# Design review of a minibinder against a YmaF family protein

The target was a YmaF family protein from Eubacteriales.

Target sequence: MYTKPYDCRKQKHVHEITGSTKIFNECDDCHNHRFCTVSGEAIYTNDKRDHFHEVKFHTDFSDEHFHEFCGKTSGAINVGNGKHVHFLKDFTEEEDGHKHEFQVATVIESPIDFKKH

Starting binder sequence: SNPDEPVDARAVHRRLLEENADLSEEDRAILRNFYREFLKFVGSSDGIVTKMEADMFAAVFMEIAADLKG

Modelled complex:
Amino acid sequence: MYTKPYDCRKQKHVHEITGSTKIFNECDDCHNHRFCTVSGEAIYTNDKRDHFHEVKFHTDFSDEHFHEFCGKTSGAINVGNGKHVHFLKDFTEEEDGHKHEFQVATVIESPIDFKKH
Amino acid sequence: SNPDEPVDARAVHRRLLEENADLSEEDRAILRNFYREFLKFVGSSDGIVTKMEADMFAAVFMEIAADLKG
């Protein structure tokens, strides 16, 4: 049995995501890009046993261009206290004749539930 | 700095657990499970990963450990 969507406090969770792409290095063109974004809300699998998040970003503007990305995370990795993270490994969209591989893990989900002091 | 340098993730994981020796046995099991999921994600059967992968693992390990300590 899977847990149902996080419903207390009326807000579905999201994850912050920060990372860098791998270096592209061809013919005097050596660079990478950085990104910082927030995922979409959880999207559950048809059997409701797991979920993922859509991720969209554009990188920093560097080396006279930027890249975009649109895709989705892995399923959830439980990390205790009812909390989880996700992994994402993919390529940016092509720009300026190339694309960059990247890999990143999300931070723990937000909003984080209330904990008593 | 070589992000593709091979790194023994088992040694990294052991060191990180030692640095967080104040965690309970239950919390350490959570961190061991995260390590197994990380190896599966990067596709490593022998525990050897790249330096970039090891650095990602360590950063997330520290976030989880901090959360477990409350």
């Amino acid at each position: 049995m899977y847990t149902k969507p996080y419903d207390c406090r009326k807000q579905k969770h999201v994850h912050e995501i920060t990372g860098s792409t791998k270096i592209f290095n061809e013919c005097d063109d050596c660079h990478n890009h950085r990104f910082c974004t927030v995922s979409g809300e959880a999207i559950y699998t048809n059997d409701k046993r797991d979920h993922f998040h859509e991720v969209k970003f554009h990188t920093d503007f560097s080396d006279e261009h930027f890249h975009e990305f649109c895709g989705k995370t892995s399923g959830a990795i439980n990390v205790g206290n009812g909390k989880h993270v996700h992994f994402l490994k993919d390529f940016t969209e092509e720009e300026d004749g190339h694309k960059h591989e990247f890999q990143v893990a999300t931070v723990i989900e937000s909003p984080i539930d209330f904990k008593k002091h | 700095s070589n992000p593709d340098e091979p790194v023994d993730a088992r040694a990294v994981h052991r060191r990180l657990l030692e640095e967080n020796a104040d965690l309970s046995e239950e919390d350490r099991a959570i961190l061991r499970n995260f390590y197994r999921e990380f190896l599966k994600f990067v596709g490593s059967s022998d525990g050897i990963v790249t330096k970039m992968e090891a650095d990602m693992f360590a950063a997330v390990f520290m976030e989880i450990a901090a959360d477990l300590k409350g």

All structures were computer models, and all binding effects were predicted from them rather than measured.

## Helix 3 and the N-terminal loop

The first trial made V60T in helix 3 of the binder, where valine only grazed target A105. The mutation was predicted to help binding. Threonine settled against A105, and its hydroxyl may have suited the nearby polar backbone without adding bulk. This variant became the template, the best design so far and the basis for further mutations.

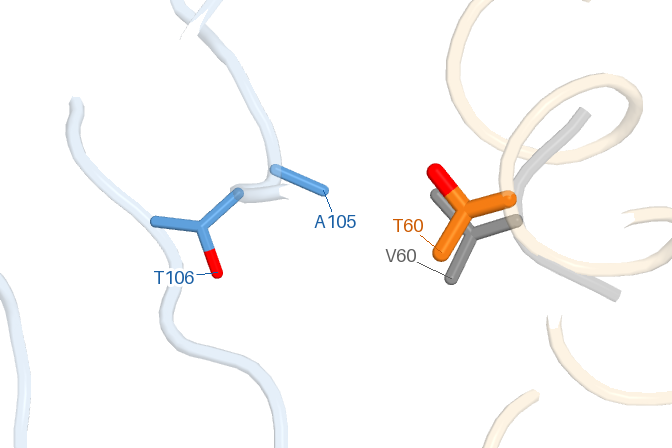
Binder V60T beside target A105 and T106, with the old side chain gray, the new one orange and target residues blue. In every panel, a dashed line is a polar contact in that particular model; the text goes by what most predictions agree on, which may be fewer bonds.

Trial 2 combined P3D+F34L+M52H. Binder P3 had rested on target I23, F34 on target F87, and M52 on target T21 and K22. The binder bearing these mutations was predicted to engage the target far more tightly than the template did.

D3 hydrogen-bonded to the backbone of target I23, and L34 still met target F87. H52 hydrogen-bonded to the target backbone at S20 and Q103, nestling among T21, K22, F102 and Q103. The new backbone bonds plausibly contributed, though no mutation could be credited alone. All three were carried forward.

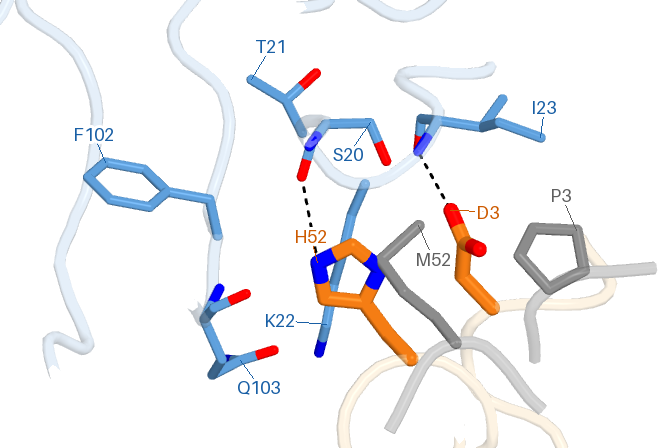
Binder M52H and P3D with target S20, T21, K22, I23, F102 and Q103.

## The target's F87–K89 strand and K22 loop

Trial 3 introduced N33S+F41K+L68A. Binder F41 had lain against target S74, F87, L88 and K89, while N33 brushed target N78 and L68 brushed target V79 and N81. Modelled binding was far looser. K41 kept only target F87, and S33 and A68 had no steady partners. Trading a broad aromatic ring for a flexible, charged chain was a likely cost, although it was not tested alone.

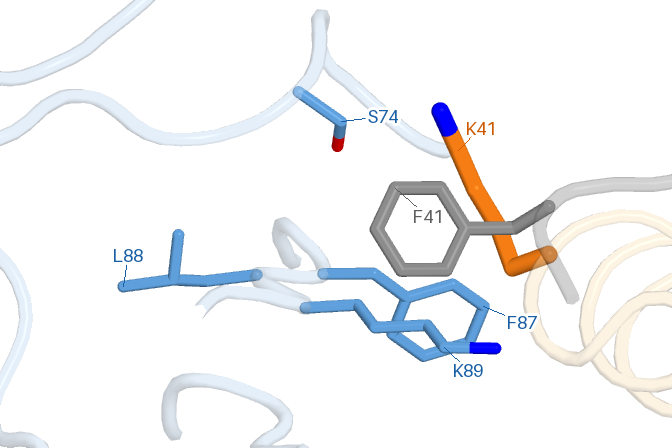
Binder F41K with target S74, F87, L88 and K89.

Trial 4 modified the binder through D3S, replacing an aspartate that touched target K22 and bonded to the I23 backbone. Predicted affinity fell. Serine kept both interactions, so the contacts did not explain the drop, though losing a negative charge near target K22 may have mattered.

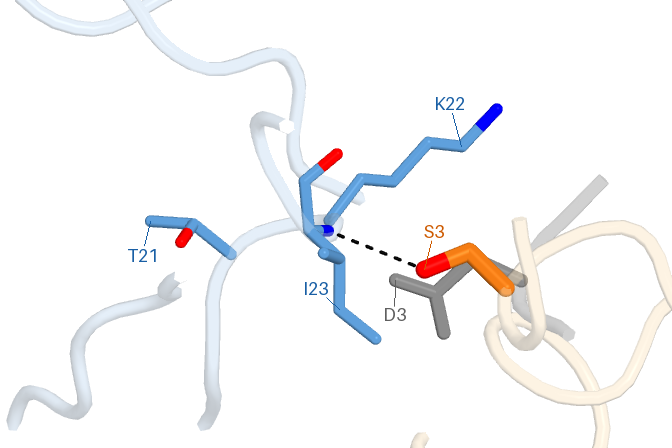
Binder D3S with target T21, K22 and I23.

Trial 5 tested F41Y+E53P+L68W. Binder F41 had covered the patch around target F87, E53 had formed a salt bridge with target K89 and touched Q103, and L68 had skimmed target V79 and N81. Predicted affinity for the variant went down sharply.

Y41 gained a hydrogen bond to the backbone of target K89 but left S74 and L88, and W68 only grazed target I108. P53 lost the salt bridge and, lacking a backbone NH, may also have disturbed helix 3.

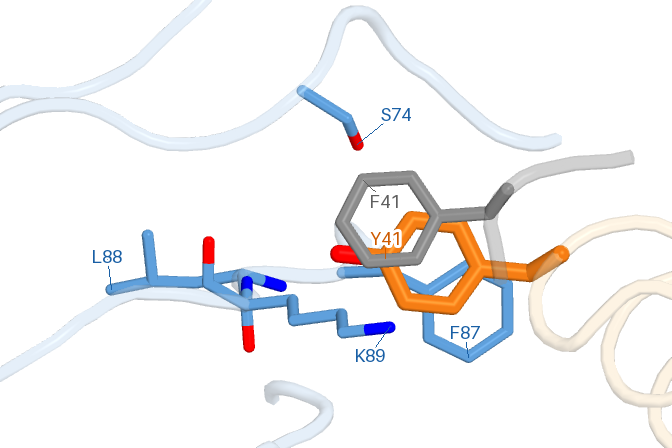
Binder F41Y with target S74, F87, L88 and K89.

Trial 6 turned to E53R alone, reversing the charge of the binder residue paired with target K89. This was predicted to hurt binding greatly. Arginine hydrogen-bonded to target Q103 but brought a positive charge close to K89. Replacing attraction with repulsion probably outweighed the new bond.

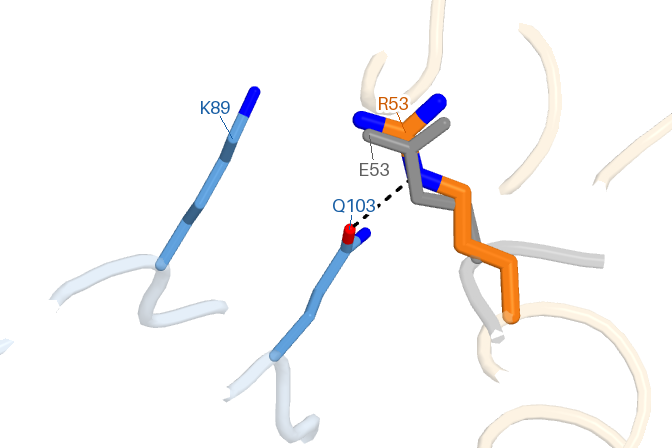
Binder E53R with target K89 and Q103.

## The target loops around I108 and K22

Trial 7 made I64D, where the binder's isoleucine had contacted target V79 and I108. The variant was expected to engage the target about as tightly as the template did. Aspartate lay against target V107 and I108 and hydrogen-bonded to the I108 backbone, perhaps offsetting the lost hydrophobic contact. The template kept I64.

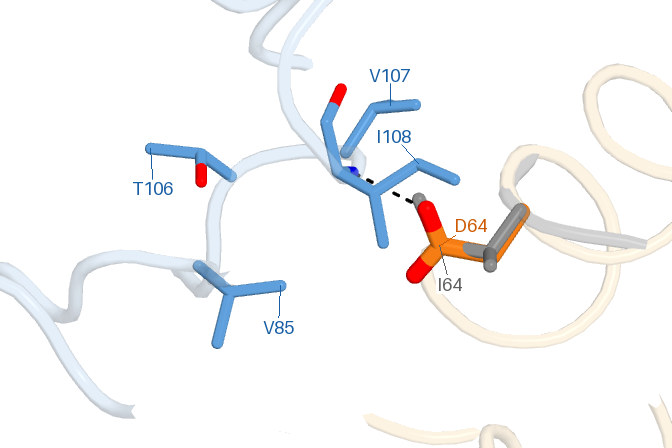
Binder I64D with target V85, T106, V107 and I108, the old binder overlaid on the new pose.

Trial 8 combined S1E+D4E+L68V. Binder D4 had formed a salt bridge with target K22, whereas S1 only brushed target I23, and L68 target V79 and N81. In the prediction, this binder held the target far more loosely.

E4 lost the salt bridge despite keeping its charge, E1 had no steady contact, and V68 remained peripheral. Binder H52 also lost its bond to the target Q103 backbone. Side-chain length may have mattered at position 4, but the mutations were not separated.

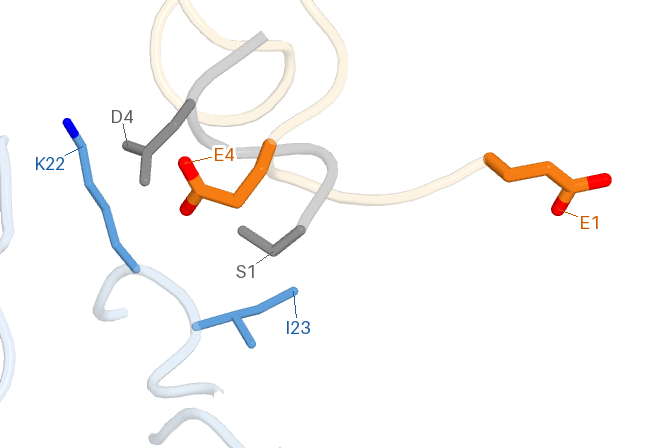
Binder D4E and S1E with target K22 and I23.

Trial 9 altered the binder through D4R+I30N+D67R. D4 and D67 had formed salt bridges with target K22 and K83 respectively, and I30 had leaned on target V79 and G80. Computed affinity fell steeply.

Both bridges disappeared, although R67 found a new one with target E16. N30 kept the same neighbours with a more polar side chain, and binder H52 again lost its bond to target Q103. The new pairing apparently could not make up for the combined losses.

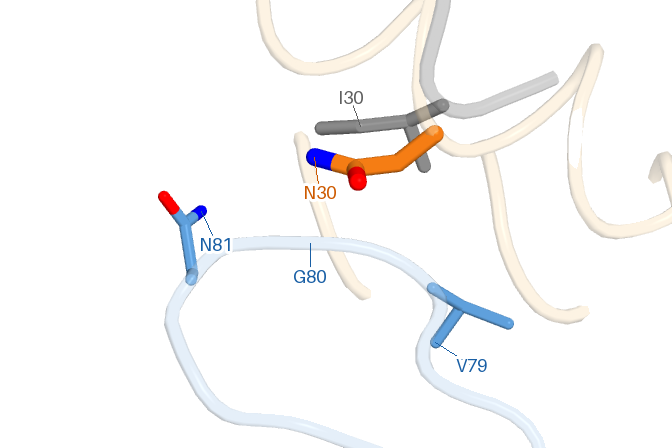
Binder I30N with target V79, G80 and N81.

## Helix 3 along target T18–K22 and F102–I108

Trial 10 made H52Q. The binder's histidine had bonded to the target backbone at S20 and Q103 and contacted T21, K22, F102 and Q103. Predicted affinity went down by a large margin. Glutamine retained only the S20 bond and the K22 contact, suggesting that the rigid imidazole ring spanned this site in a way a flexible amide could not.

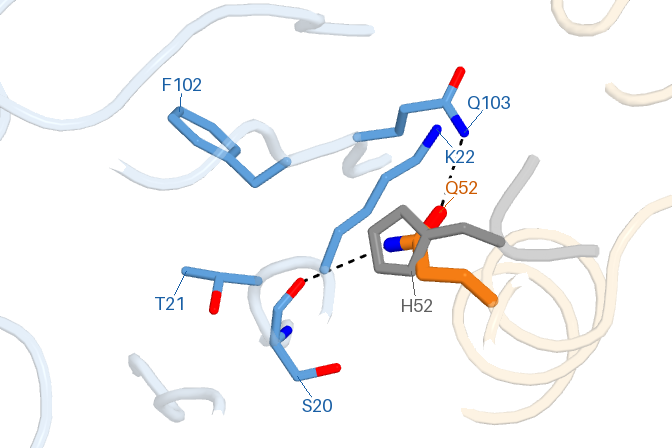
Binder H52Q with target S20, T21, K22, F102 and Q103.

Trial 11 concerned T60F, at the binder threonine seated against target A105. It was predicted to hurt binding severely. The modelling could not place this variant reliably, so no new contacts could be read from it. One possible reason was that the ring was too large for the space.

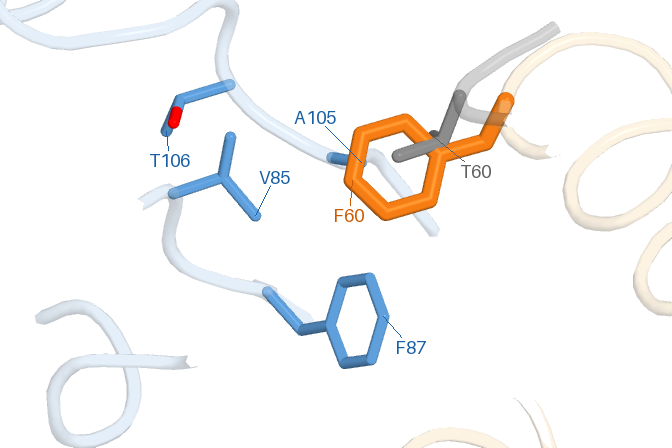
Binder T60F with target V85, F87, A105 and T106.

Trial 12 introduced S1K+A59T+D67E. Binder S1 had grazed target I23, A59 had no steady partner, and D67 had touched target I108 and formed a salt bridge with K83. The binder bearing these mutations was predicted to engage the target more tightly than the template did.

T59 reached target T18, K1 stayed marginal, and E67 kept target I108 but lost the bridge. Binder L34 also gained contact with target V85. The added packing may have explained the gain, though no mutation was isolated. All three entered the template.

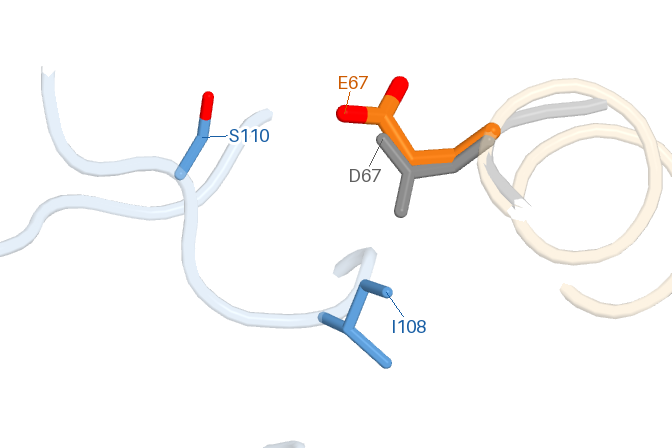
Binder D67E with target I108 and S110, the old binder overlaid on the new pose.

Trial 13 applied E26K+E53I+E63F to the new template. There, binder E26 hydrogen-bonded to target N81, E53 only brushed target Q103, and E63 hydrogen-bonded to target T18 while touching V107. Modelled binding was much looser.

Each replacement still touched the same partners, but the hydrogen bonds were gone. Binder H52 also lost target Q103, and binder M56 lost target F87. Packing alone seemed a poor substitute for the polar interactions, and removing three acidic residues may have added to the cost.

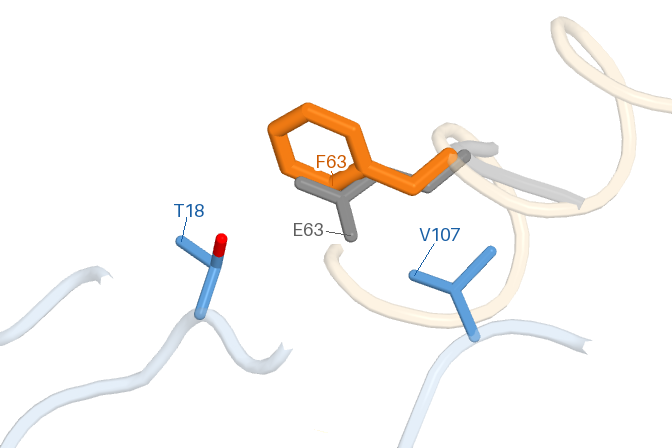
Binder E63F with target T18 and V107.

Trial 14 changed the binder through D3S+H52Q+T60L. The original residues had hydrogen-bonded to the target backbone at I23, Q103 and A105 respectively. Predicted affinity fell a long way.

All of those bonds vanished: S3 had no steady contact, Q52 scarcely reached target K22, and L60 touched target A105 with no hydroxyl to offer. D3S and H52Q had each been unfavorable alone, so the leucine's share was uncertain.

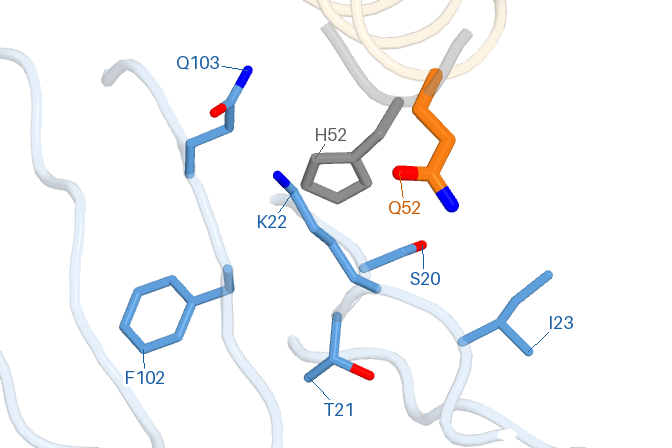
Binder H52Q with target S20, T21, K22, I23, F102 and Q103.

Trial 15 made E53T, replacing a binder glutamate that only skimmed target Q103 in this template. Predicted affinity for the variant went down. Threonine hydrogen-bonded to Q103, but binder M56 lost contact with target F87 and A105. That lost packing, or the removal of a longer-range attraction to target K89, may have been responsible.

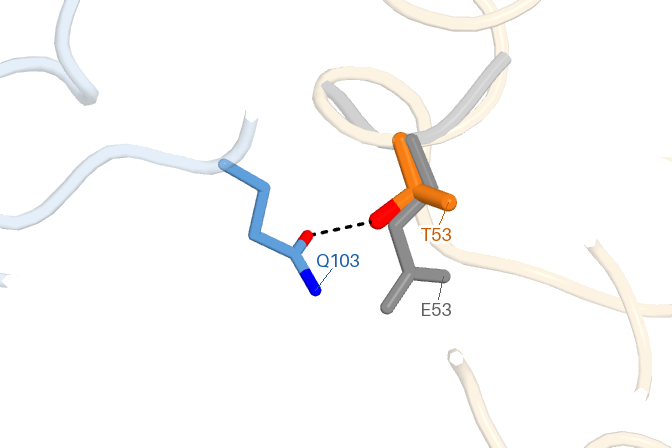
Binder E53T with target Q103.

## Helix 2 and the end of helix 3

Trial 16 examined E37D+V42I+E67M. Binder E37 had lain across target I77 and F87, V42 had grazed target Q103, and E67 had met target I108. The combination was predicted to hurt binding greatly.

The shorter D37 kept only target I77, I42 remained marginal, and M67 contacted target V79, K83 and I108. The binder shifted, and its E26 and N33 lost their hydrogen bonds to target N81 and the V79 backbone. This rearrangement may have cost more than the contacts gained elsewhere returned.

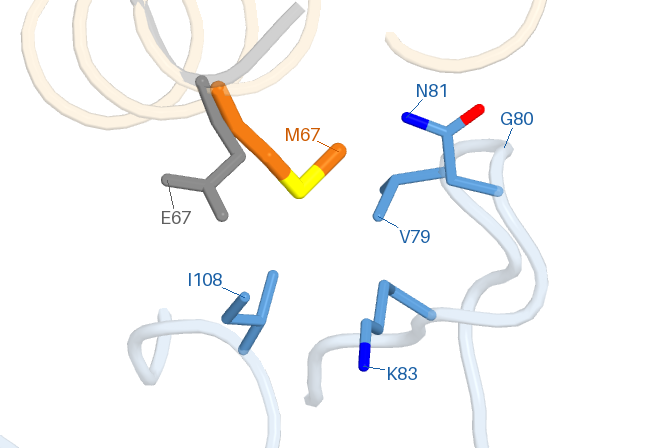
Binder E67M with target V79, G80, N81, K83 and I108, the old binder overlaid on the new pose.

Trial 17 combined A29R+I64P+E67D. Binder A29 had brushed target V79, I64 had rested on target V107 and I108, and E67 on I108. This variant was expected to engage the target far less tightly than the template did.

R29 remained peripheral, P64 kept only target V107, and D67 had no steady partner. Binder E63 also lost its bond to target T18. Proline may have distorted helix 3, although its effect was not isolated.

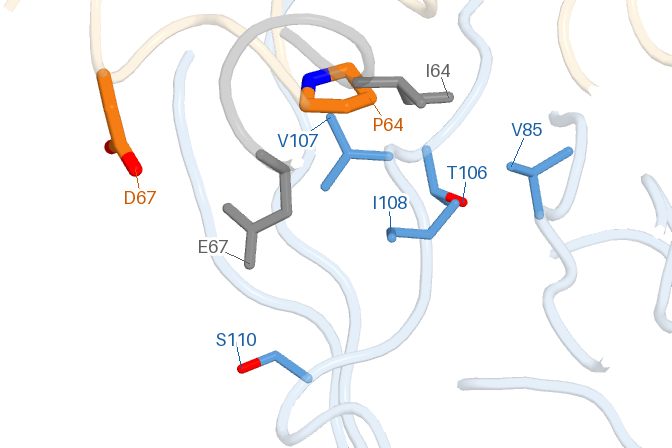
Binder I64P and E67D with target V85, T106, V107, I108 and S110.

## The interface as a whole

The best design came from trial 12 and carried S1K+P3D+F34L+M52H+A59T+V60T+D67E. It was predicted to bind far better than the starting design, and its interface was modelled with confidence.

Final binder sequence: KNDDEPVDARAVHRRLLEENADLSEEDRAILRNLYREFLKFVGSSDGIVTKHEADMFATTFMEIAAELKG

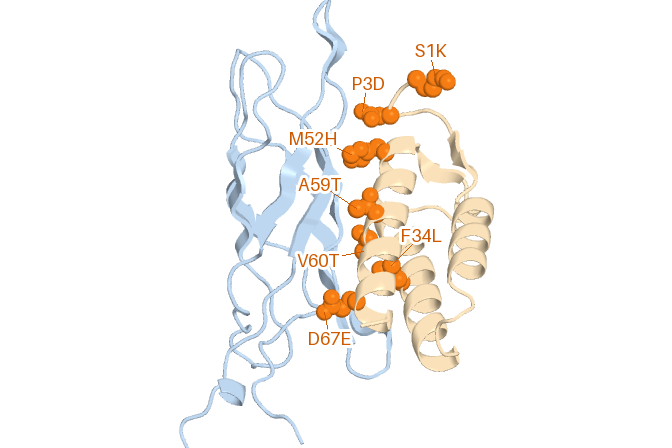
The final complex, with the target pale blue, the binder pale orange and side chains that differ from the start shown as orange spheres.

The predictions favored compact polar side chains that could bond to the target's backbone: binder D3 at target I23, H52 at target Q103, and T60 at target A105. Single mutations supported each choice. They also favored glutamate at binder position 53, near target K89, over threonine and especially arginine.

Around these residues, binder I30, L34, F41 and M56 covered a largely hydrophobic target surface including V79, V85, F87 and A105. Binder E26, N33 and E63 added hydrogen bonds, and T59 met target T18, although none of these preferences was tested alone. Binder position 64 accepted either isoleucine or aspartate, and a salt bridge to target K83 was dispensable.

The predictions argued against a positive charge at binder position 53, glutamine at 52, serine at 3 and a bulky ring at 60. With less certainty, because they came in combinations, they also disfavored proline in helix 3, lysine at 41 and replacement of D4.